# Reading a mixed surface: a three-helix contact on a winged helix-turn-helix protein

## The problem this site poses

The target is a winged helix-turn-helix domain-containing protein from *Thioflexithrix psekupsensis*; the sequence may be one domain of it. The protein built against it is an 85-residue minibinder.

Target sequence: MANQYPELLELQETGDRREMKRALAVRMSLLGYSRPAVAEVCGCSVQFIDKWKAAYAKSGISGLKLAYKGSEGYLSDQQREHVLQWLNAFDTIAVRSLKEYLEKEWDVVYCSETSYVQLLEQAGFCYEKSQKLNPQRLWHKM

Starting binder sequence: SSEDEADDRGLSPEERAERRRNSPRLKRLLRAIRRARTTDPLAAPRELFAFGLEYPLGRRDRRELVRALLEAAEAYSERERAAQQ

The chemical difficulty is that greasy and charged groups sit side by side. Target residues Met20, Leu24, Met28, Val41 and Cys42 offer non-polar surface, while Glu13, Arg17, Lys21 and Glu40 surround it with charge. Tyr33, in a loop, offers both an aromatic ring and a hydroxyl. A binder has to cover the first group without mishandling the others.

The starting binder meets this surface with its helices 3 and 4. Phe49 on helix 3 covers the non-polar patch, arginines on both helices face the glutamates, and the far end of helix 4 runs past Tyr33. Every structure and every binding outcome described here comes from a prediction model, not from an experiment.

Each step below is compared with the parent, meaning the best design so far.

## Phe49 and position 77

The first step is F49Q. In the parent, Phe49 on helix 3 rests against the target's Met20, Lys21, Leu24 and Cys42. For the F49Q variant, the predicted strength of binding persists at about the same level, and the parent stays as it is. Gln49 hydrogen-bonds to the backbone of Glu40 and Val41 and touches Val41 and Cys42. The new polar contacts probably offset the non-polar ones given up.

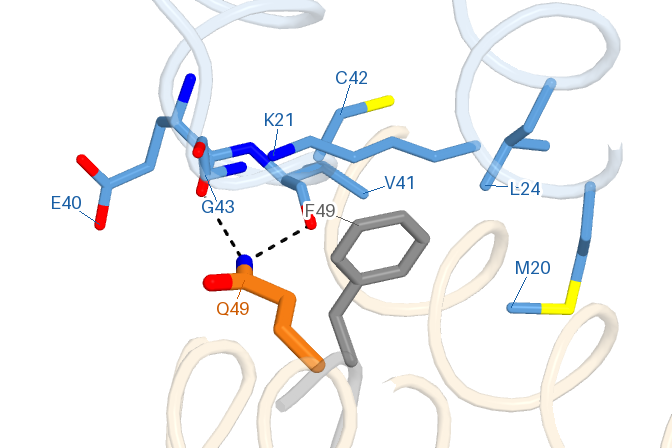
F49Q, with the old side chain in gray, the new one in orange and target residues including Met20, Leu24, Val41 and Cys42 in blue. Throughout, dashed lines are the polar contacts of just the one model drawn; the discussion ignores those that don't recur across predictions.

The next step, S77Q, is near the end of helix 4, where Ser77 only grazes the target's Tyr33. Carrying S77Q, the binder is predicted to be improved in binding in relation to the parent, and it becomes the new parent. Gln77 lies against Tyr33 and Ala37 and hydrogen-bonds to the backbone of Ser34, while the binder's Val66 now reaches Leu24. The likely reason is that glutamine is long enough to touch the surface and polar enough to bond with it.

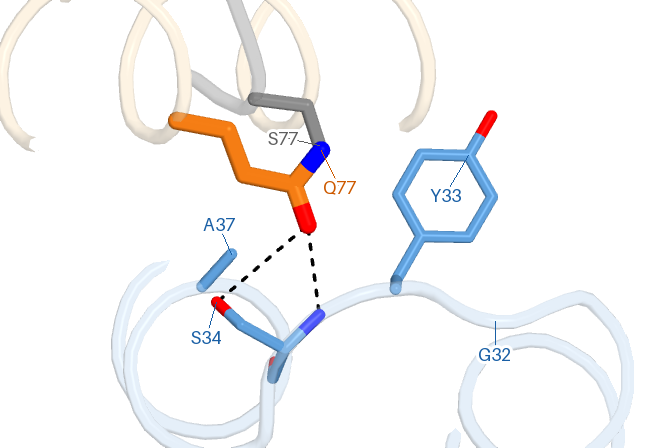
S77Q beside target residues Tyr33, Ser34 and Ala37.

## Leu69 and Leu70, midway along helix 4

L69I exchanges one non-polar side chain for another of the same size but different shape. Leu69 sits against the target's Val41. If L69I is engineered into this binder, the target is predicted to find it a looser partner, so the parent is kept. The binder shifts on the surface: Ile69 meets Leu24 instead of Val41, and Arg59 loses its salt bridges with Glu10 and Glu13. Leu42, Arg46 and Val66 gain contacts, so the balance is hard to read; the changed side-chain shape may simply fit this spot less well.

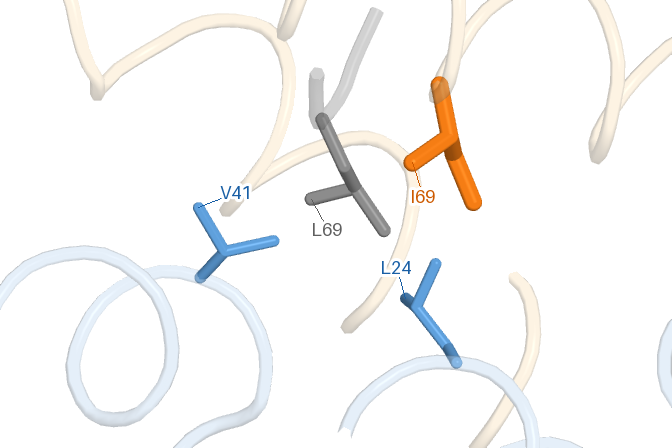
L69I, with target residues Leu24 and Val41.

L70N acts one residue further on, where Leu70 covers the target's Met28 and Tyr33. For the L70N variant, the predicted strength of binding shrinks by a large margin, and the mutation is not carried forward. Asn70 touches Leu9 and hydrogen-bonds to Gln12 and Arg27, but the contact with Met28 and Tyr33 is gone, as are Arg59's salt bridges. A polar side chain is probably a poor replacement for leucine against this non-polar neighbor, even with new hydrogen bonds.

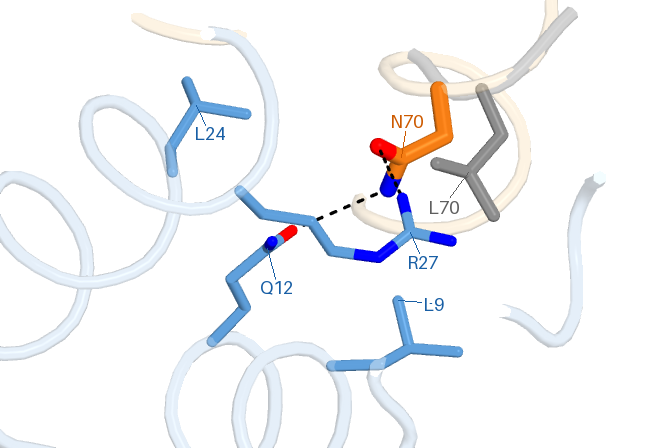
L70N, with the old binder laid onto the new pose, near target residues Leu9, Gln12 and Arg27.

## Arg62 and the Tyr33 end of helix 4

R62K/E74R/Y76F changes three helix 4 residues at once. Arg62 hydrogen-bonds to the backbone of the target's Gln12 and Gly15 and rests on Glu13 and Met20. Glu74 hydrogen-bonds to Tyr33, and Tyr76 touches Pro36, Ala37 and Glu40. Carrying R62K/E74R/Y76F, the binder is predicted to be impaired in binding in relation to the parent, which remains in place. Arg74 and Phe76 keep their predecessors' contacts, but Lys62 retains only Glu13, and Leu53 loses its backbone hydrogen bond to Arg17. The lost hydrogen bonds may contribute, though the three mutations cannot be separated.

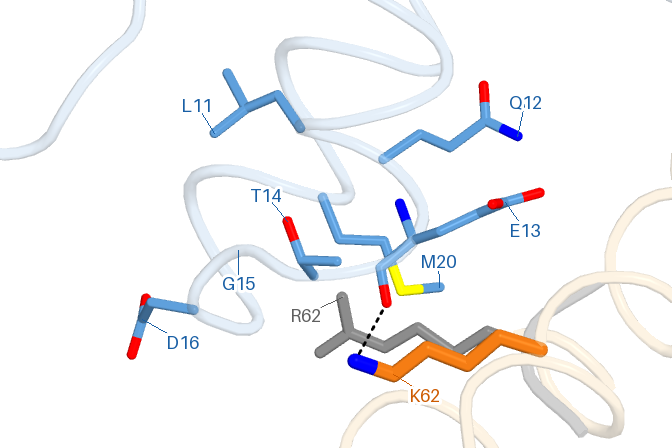
R62K, from the R62K/E74R/Y76F variant, near target residues Gln12, Glu13, Gly15 and Met20.

F49Q/Y76L/Q77L returns to Phe49 and its non-polar patch, and also changes Tyr76, with its contacts to Pro36, Ala37 and Glu40, and Gln77, which holds Tyr33, Ala37 and the Ser34 backbone. If F49Q/Y76L/Q77L is engineered into this binder, the target is predicted to find it a looser partner, and the parent does not change. Gln49 now reaches only Cys42, Leu76 loses Pro36, and Leu77 keeps Tyr33 and Ala37 without the hydrogen bond. Leucine's side chain cannot make that bond, which may be part of the cost.

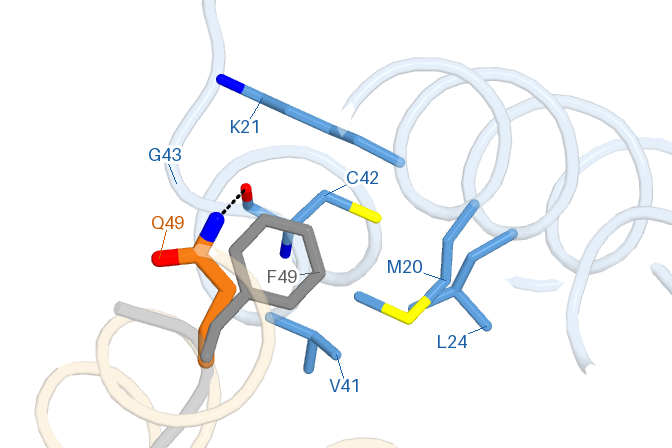
F49Q, from the F49Q/Y76L/Q77L variant, beside target residues Met20, Lys21, Leu24 and Cys42.

R62Q/A73M/Q77L alters Arg62 and Gln77, with the contacts just described, along with Ala73, which touches Tyr33. For the R62Q/A73M/Q77L variant, the predicted strength of binding shrinks severely, and none of the three is kept. Gln62 still bonds to the backbone of Gln12 and Gly15, and Met73 reaches Met28, Tyr33 and Val41, yet Leu77 keeps only Tyr33. The binder also shifts, leaving its own Asp40 close to the target's Glu40. Repulsion between those two negative charges is a plausible part of the loss, shared among three mutations.

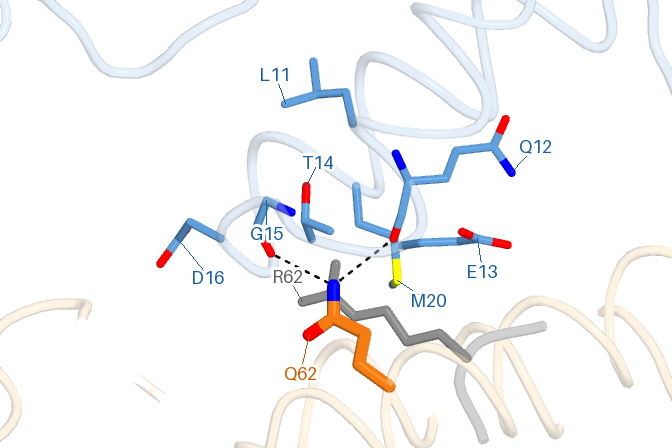
R62Q, from the R62Q/A73M/Q77L variant, near target residues Gln12, Glu13, Gly15 and Met20.

## Helix 3 over Met28, Val41 and Cys42

A43G/P45M/F49L reworks helix 3. Ala43 has no steady contact, Pro45 touches the target's Val41, and Phe49 covers Met20, Lys21, Leu24 and Cys42. Carrying A43G/P45M/F49L, the binder is predicted to be improved in binding in relation to the parent, and it takes over as parent. Leu49 keeps all four of the phenylalanine's contacts, while Met45 holds Val41 and adds Met28. The pose shifts, Ala73 gains a backbone hydrogen bond to Tyr33, and Arg59 loses its salt bridges. Methionine's longer non-polar side chain may help by covering more of the patch, but the gain belongs to the set.

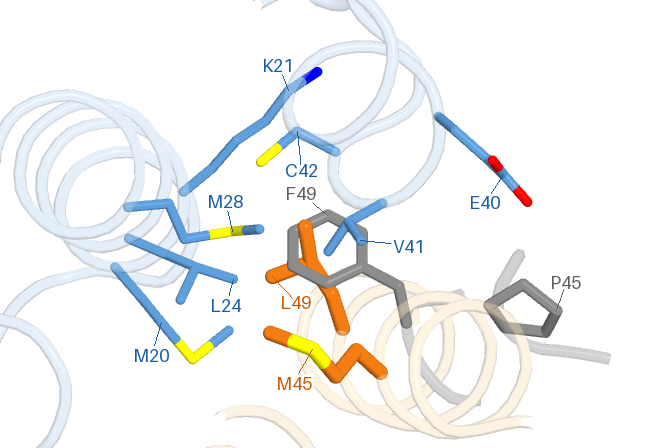
P45M and F49L, from the A43G/P45M/F49L variant, over target residues Met20, Leu24, Met28, Val41 and Cys42.

## Position 77 and the target's first residues

S2P/L69F/Q77I starts from that new pose. Ser2 on helix 1 only skims the target's Cys111, Leu69 now lies against Leu24, and Gln77 touches Met1 and Tyr33 while hydrogen-bonding to the backbone of Leu31. If S2P/L69F/Q77I is engineered into this binder, the target is predicted to find it a much looser partner, and the parent stands. Phe69 touches both Leu24 and Val41, but Ile77 keeps only Tyr33, Met45 loses Met28 and Leu49 loses Met20. Isoleucine's inability to replace glutamine's hydrogen bond may matter here, alongside the shifted pose.

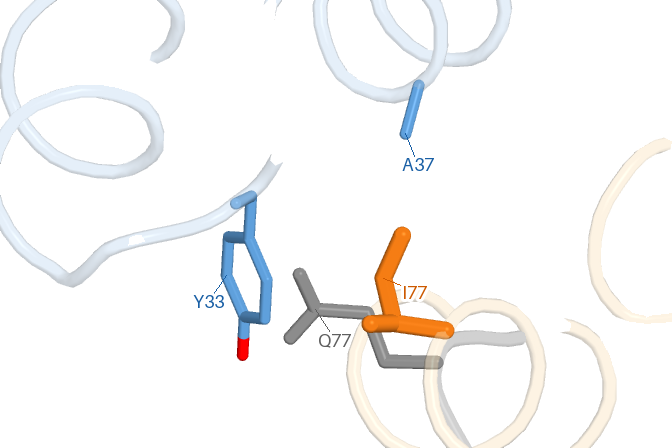
Q77I, from the S2P/L69F/Q77I variant, with the old binder laid onto the new pose, near target residues Tyr33 and Ala37.

E3K/E74A/Q77E changes Glu3, which has no steady contact, Glu74, which touches Met1, and Gln77 again. For the E3K/E74A/Q77E variant, the predicted strength of binding shrinks greatly, so the parent is retained. Lys3 and Ala74 have no steady contact; Glu77 keeps Met1 and hydrogen-bonds to Tyr33, but loses the Leu31 backbone. The extra negative charge at position 77 may be unwelcome, though the contacts do not settle which mutation costs most.

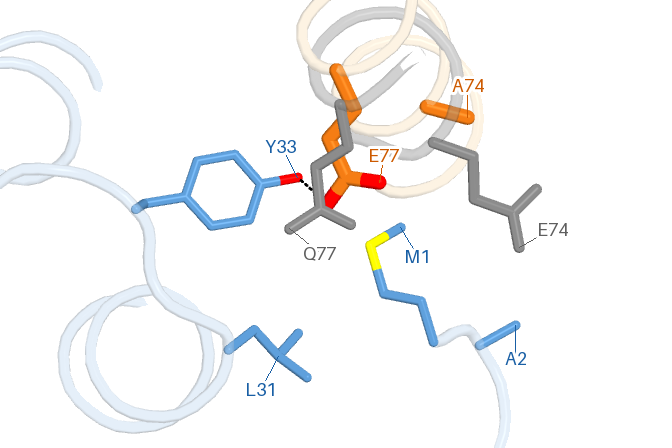
E74A and Q77E, from the E3K/E74A/Q77E variant, near target residues Met1, Leu31 and Tyr33.

## The Glu13 side and its surroundings

S1W/R59T/R63D combines two positions without steady contacts, Ser1 and Arg59, with Arg63 on helix 4, which forms a salt bridge with the target's Glu13. Carrying S1W/R59T/R63D, the binder is predicted to be badly impaired in binding in relation to the parent, which is left unaltered. Trp1 and Thr59 still touch nothing steadily, and Asp63 sits close to Glu13. Turning an attraction between opposite charges into a repulsion is the likeliest reason, although the variant does not isolate it.

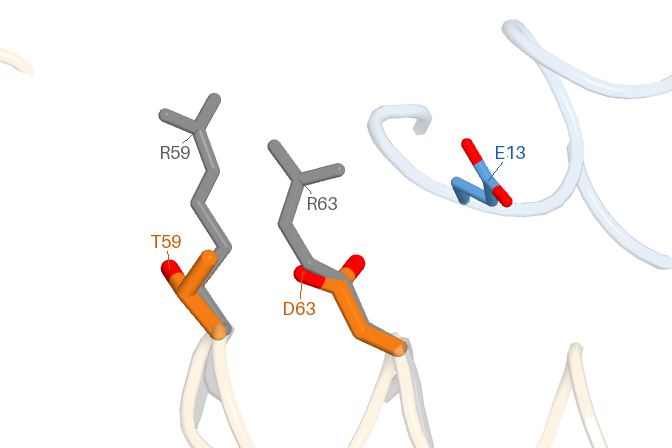
R59T and R63D, from the S1W/R59T/R63D variant, with the old binder laid onto the new pose, near target residue Glu13.

R62K now stands alone. Arg62 hydrogen-bonds to the backbone of Gln12 and Gly15 and rests on Glu13 and Met20. If R62K is engineered into this binder, the target is predicted to find it an essentially unchanged partner, and the parent keeps its arginine. Lys62 preserves every one of those contacts despite a shift in pose, and Leu65 gains Met20. Lysine's matching positive charge probably explains the tolerance.

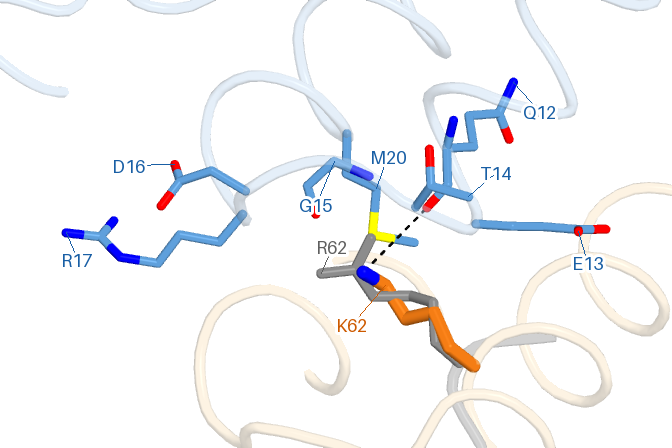
R62K on its own, near target residues Gln12, Glu13, Gly15 and Met20.

E3V/D4T/L49F changes two helix 1 residues without steady contacts and returns position 49, where leucine covers Met20, Lys21, Leu24 and Cys42, to phenylalanine. For the E3V/D4T/L49F variant, the predicted strength of binding shrinks, and the parent holds. Phe49 touches the same four residues, and Val3 and Thr4 touch nothing steadily, so the contacts do not explain the result.

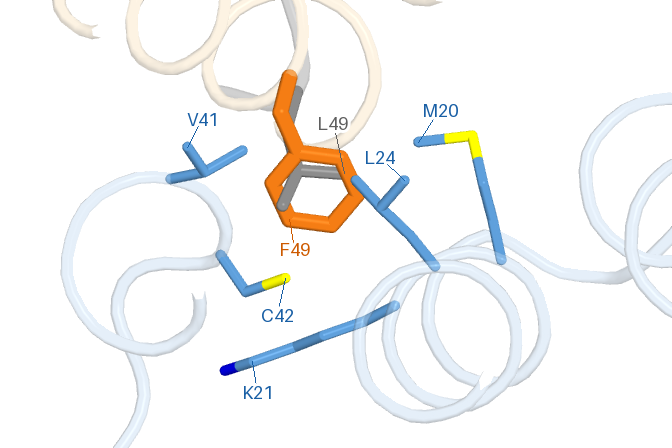
L49F, from the E3V/D4T/L49F variant, over target residues Met20, Lys21, Leu24 and Cys42.

L42Y/R59F/R63E changes Leu42, which rests on Ala37 and Val41, Arg59, which has no steady contact, and Arg63, the partner of Glu13. Carrying L42Y/R59F/R63E, the binder is predicted to be far more weakly bound than the parent, which is not replaced. The model does not settle on a reliable placement, so no new contacts can be described. Placing a glutamate where an arginine faced Glu13 may be one cause.

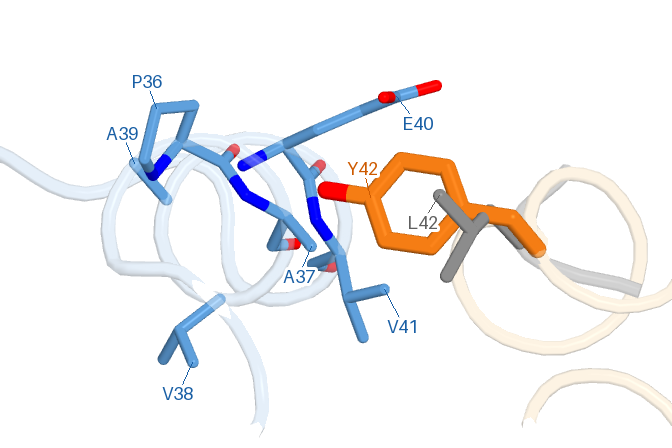
L42Y, from the L42Y/R59F/R63E variant laid onto the earlier design's pose, near target residues Ala37, Glu40 and Val41.

S1F/R62F/V66N changes Ser1, still without steady contact, Arg62 with its backbone hydrogen bonds, and Val66, which touches Leu9, Gln12 and Glu13. If S1F/R62F/V66N is engineered into this binder, the target is predicted to find it a far looser partner, and the parent goes on unchanged. Phe62 keeps Glu13 and Met20 but loses both hydrogen bonds, Asn66 loses Leu9, and Phe1 makes no steady contact. In the shifted pose, Arg63 and Glu74 also lose contacts. Phenylalanine's side chain cannot form the arginine's hydrogen bonds, a probable contributor.

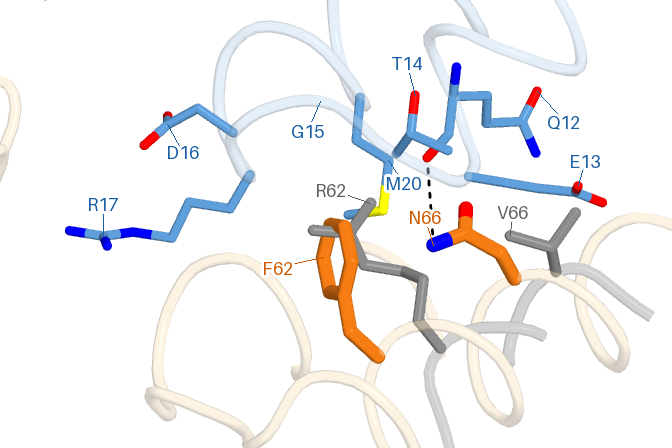
R62F and V66N, from the S1F/R62F/V66N variant, near target residues Gln12, Glu13, Gly15 and Met20.

## Tyr33 and the amino-terminal edge

P13E/R59A/A73G touches the interface at one point only. Pro13 on helix 2 and Arg59 have no steady contact; Ala73 makes a backbone hydrogen bond to the target's Tyr33. For the P13E/R59A/A73G variant, the predicted strength of binding grows, and this design becomes the parent. Gly73 keeps the same hydrogen bond, and Glu13 and Ala59 of the binder remain without steady contact. The contacts therefore give no reason for the gain.

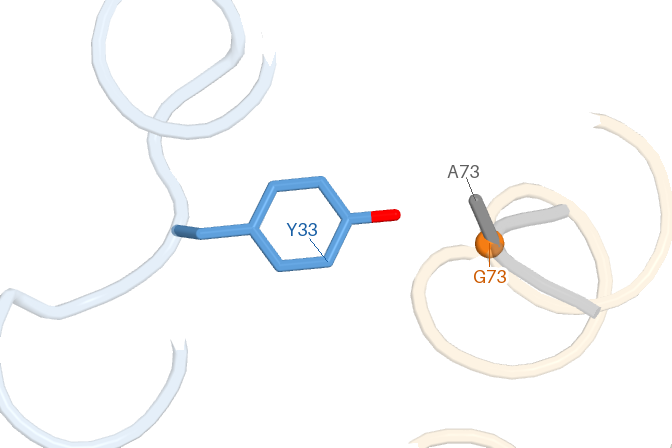
A73G, from the P13E/R59A/A73G variant, beside target residue Tyr33.

L53M/L70S/E74D changes Leu53 on helix 3, which rests on Arg17 and Lys21, Leu70, which in this pose touches Ala2, and Glu74, which hydrogen-bonds to the backbone of Ala2. Carrying L53M/L70S/E74D, the binder is predicted to be about unchanged in binding in relation to the parent, which is kept. Met53 adds Met20, but Ser70 and Asp74 make only glancing contacts, and Leu42 loses Tyr33. Small gains and losses may cancel.

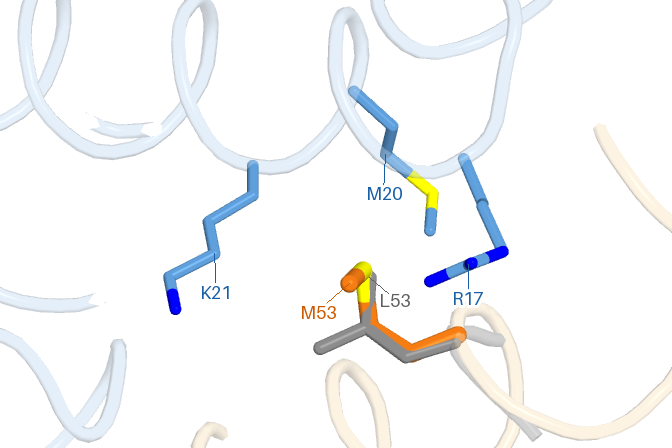
L53M, from the L53M/L70S/E74D variant, near target residues Arg17, Met20 and Lys21.

## The resulting design

The overall best is the design carrying S77Q, A43G/P45M/F49L and P13E/R59A/A73G. It is predicted to bind far better than the starting binder, with a confidently modelled interface.

Final binder sequence: SSEDEADDRGLSEEERAERRRNSPRLKRLLRAIRRARTTDPLGAMRELLAFGLEYPLGARDRRELVRALLEAGEAYQERERAAQQ

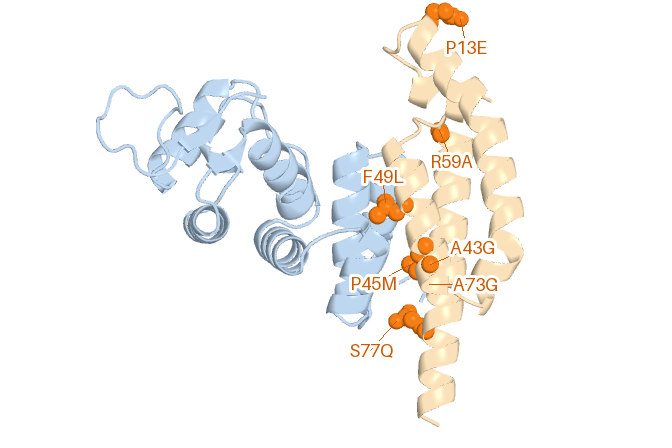
The whole final complex, with the target in pale blue, the binder in pale orange and the side chains that differ from the start as orange spheres.

## What this target wants from a binder

The predictions favor a non-polar helix 3 face. Leu49 covers Met20, Lys21, Leu24 and Cys42, and Met45 covers Met28 and Val41, though both arrived together. Position 49 is not absolute: glutamine alone is predicted to hold level in the starting design. On helix 4, leucine is the best choice tried at position 69. Position 70 depends on the pose: asparagine is predicted to be costly while leucine covers Met28, yet serine is tolerated, in company, once that contact is absent.

Near Glu13, the predictions favor positive charge. At position 62, arginine and lysine are interchangeable when tested alone in the later pose. At position 63, both acidic replacements appear in variants predicted to be much weaker, so negative charge there is best avoided, as it is near Glu40. Arg59's salt bridges look dispensable, since a design with a better predicted outcome loses them.

Around Tyr33, glutamine at position 77 has the clearest support: on its own it is predicted to strengthen binding, and every variant replacing it with leucine, isoleucine or glutamate is predicted to be weaker, though always with other changes. A small residue suits position 73, where glycine keeps the backbone hydrogen bond, but its separate effect is unknown.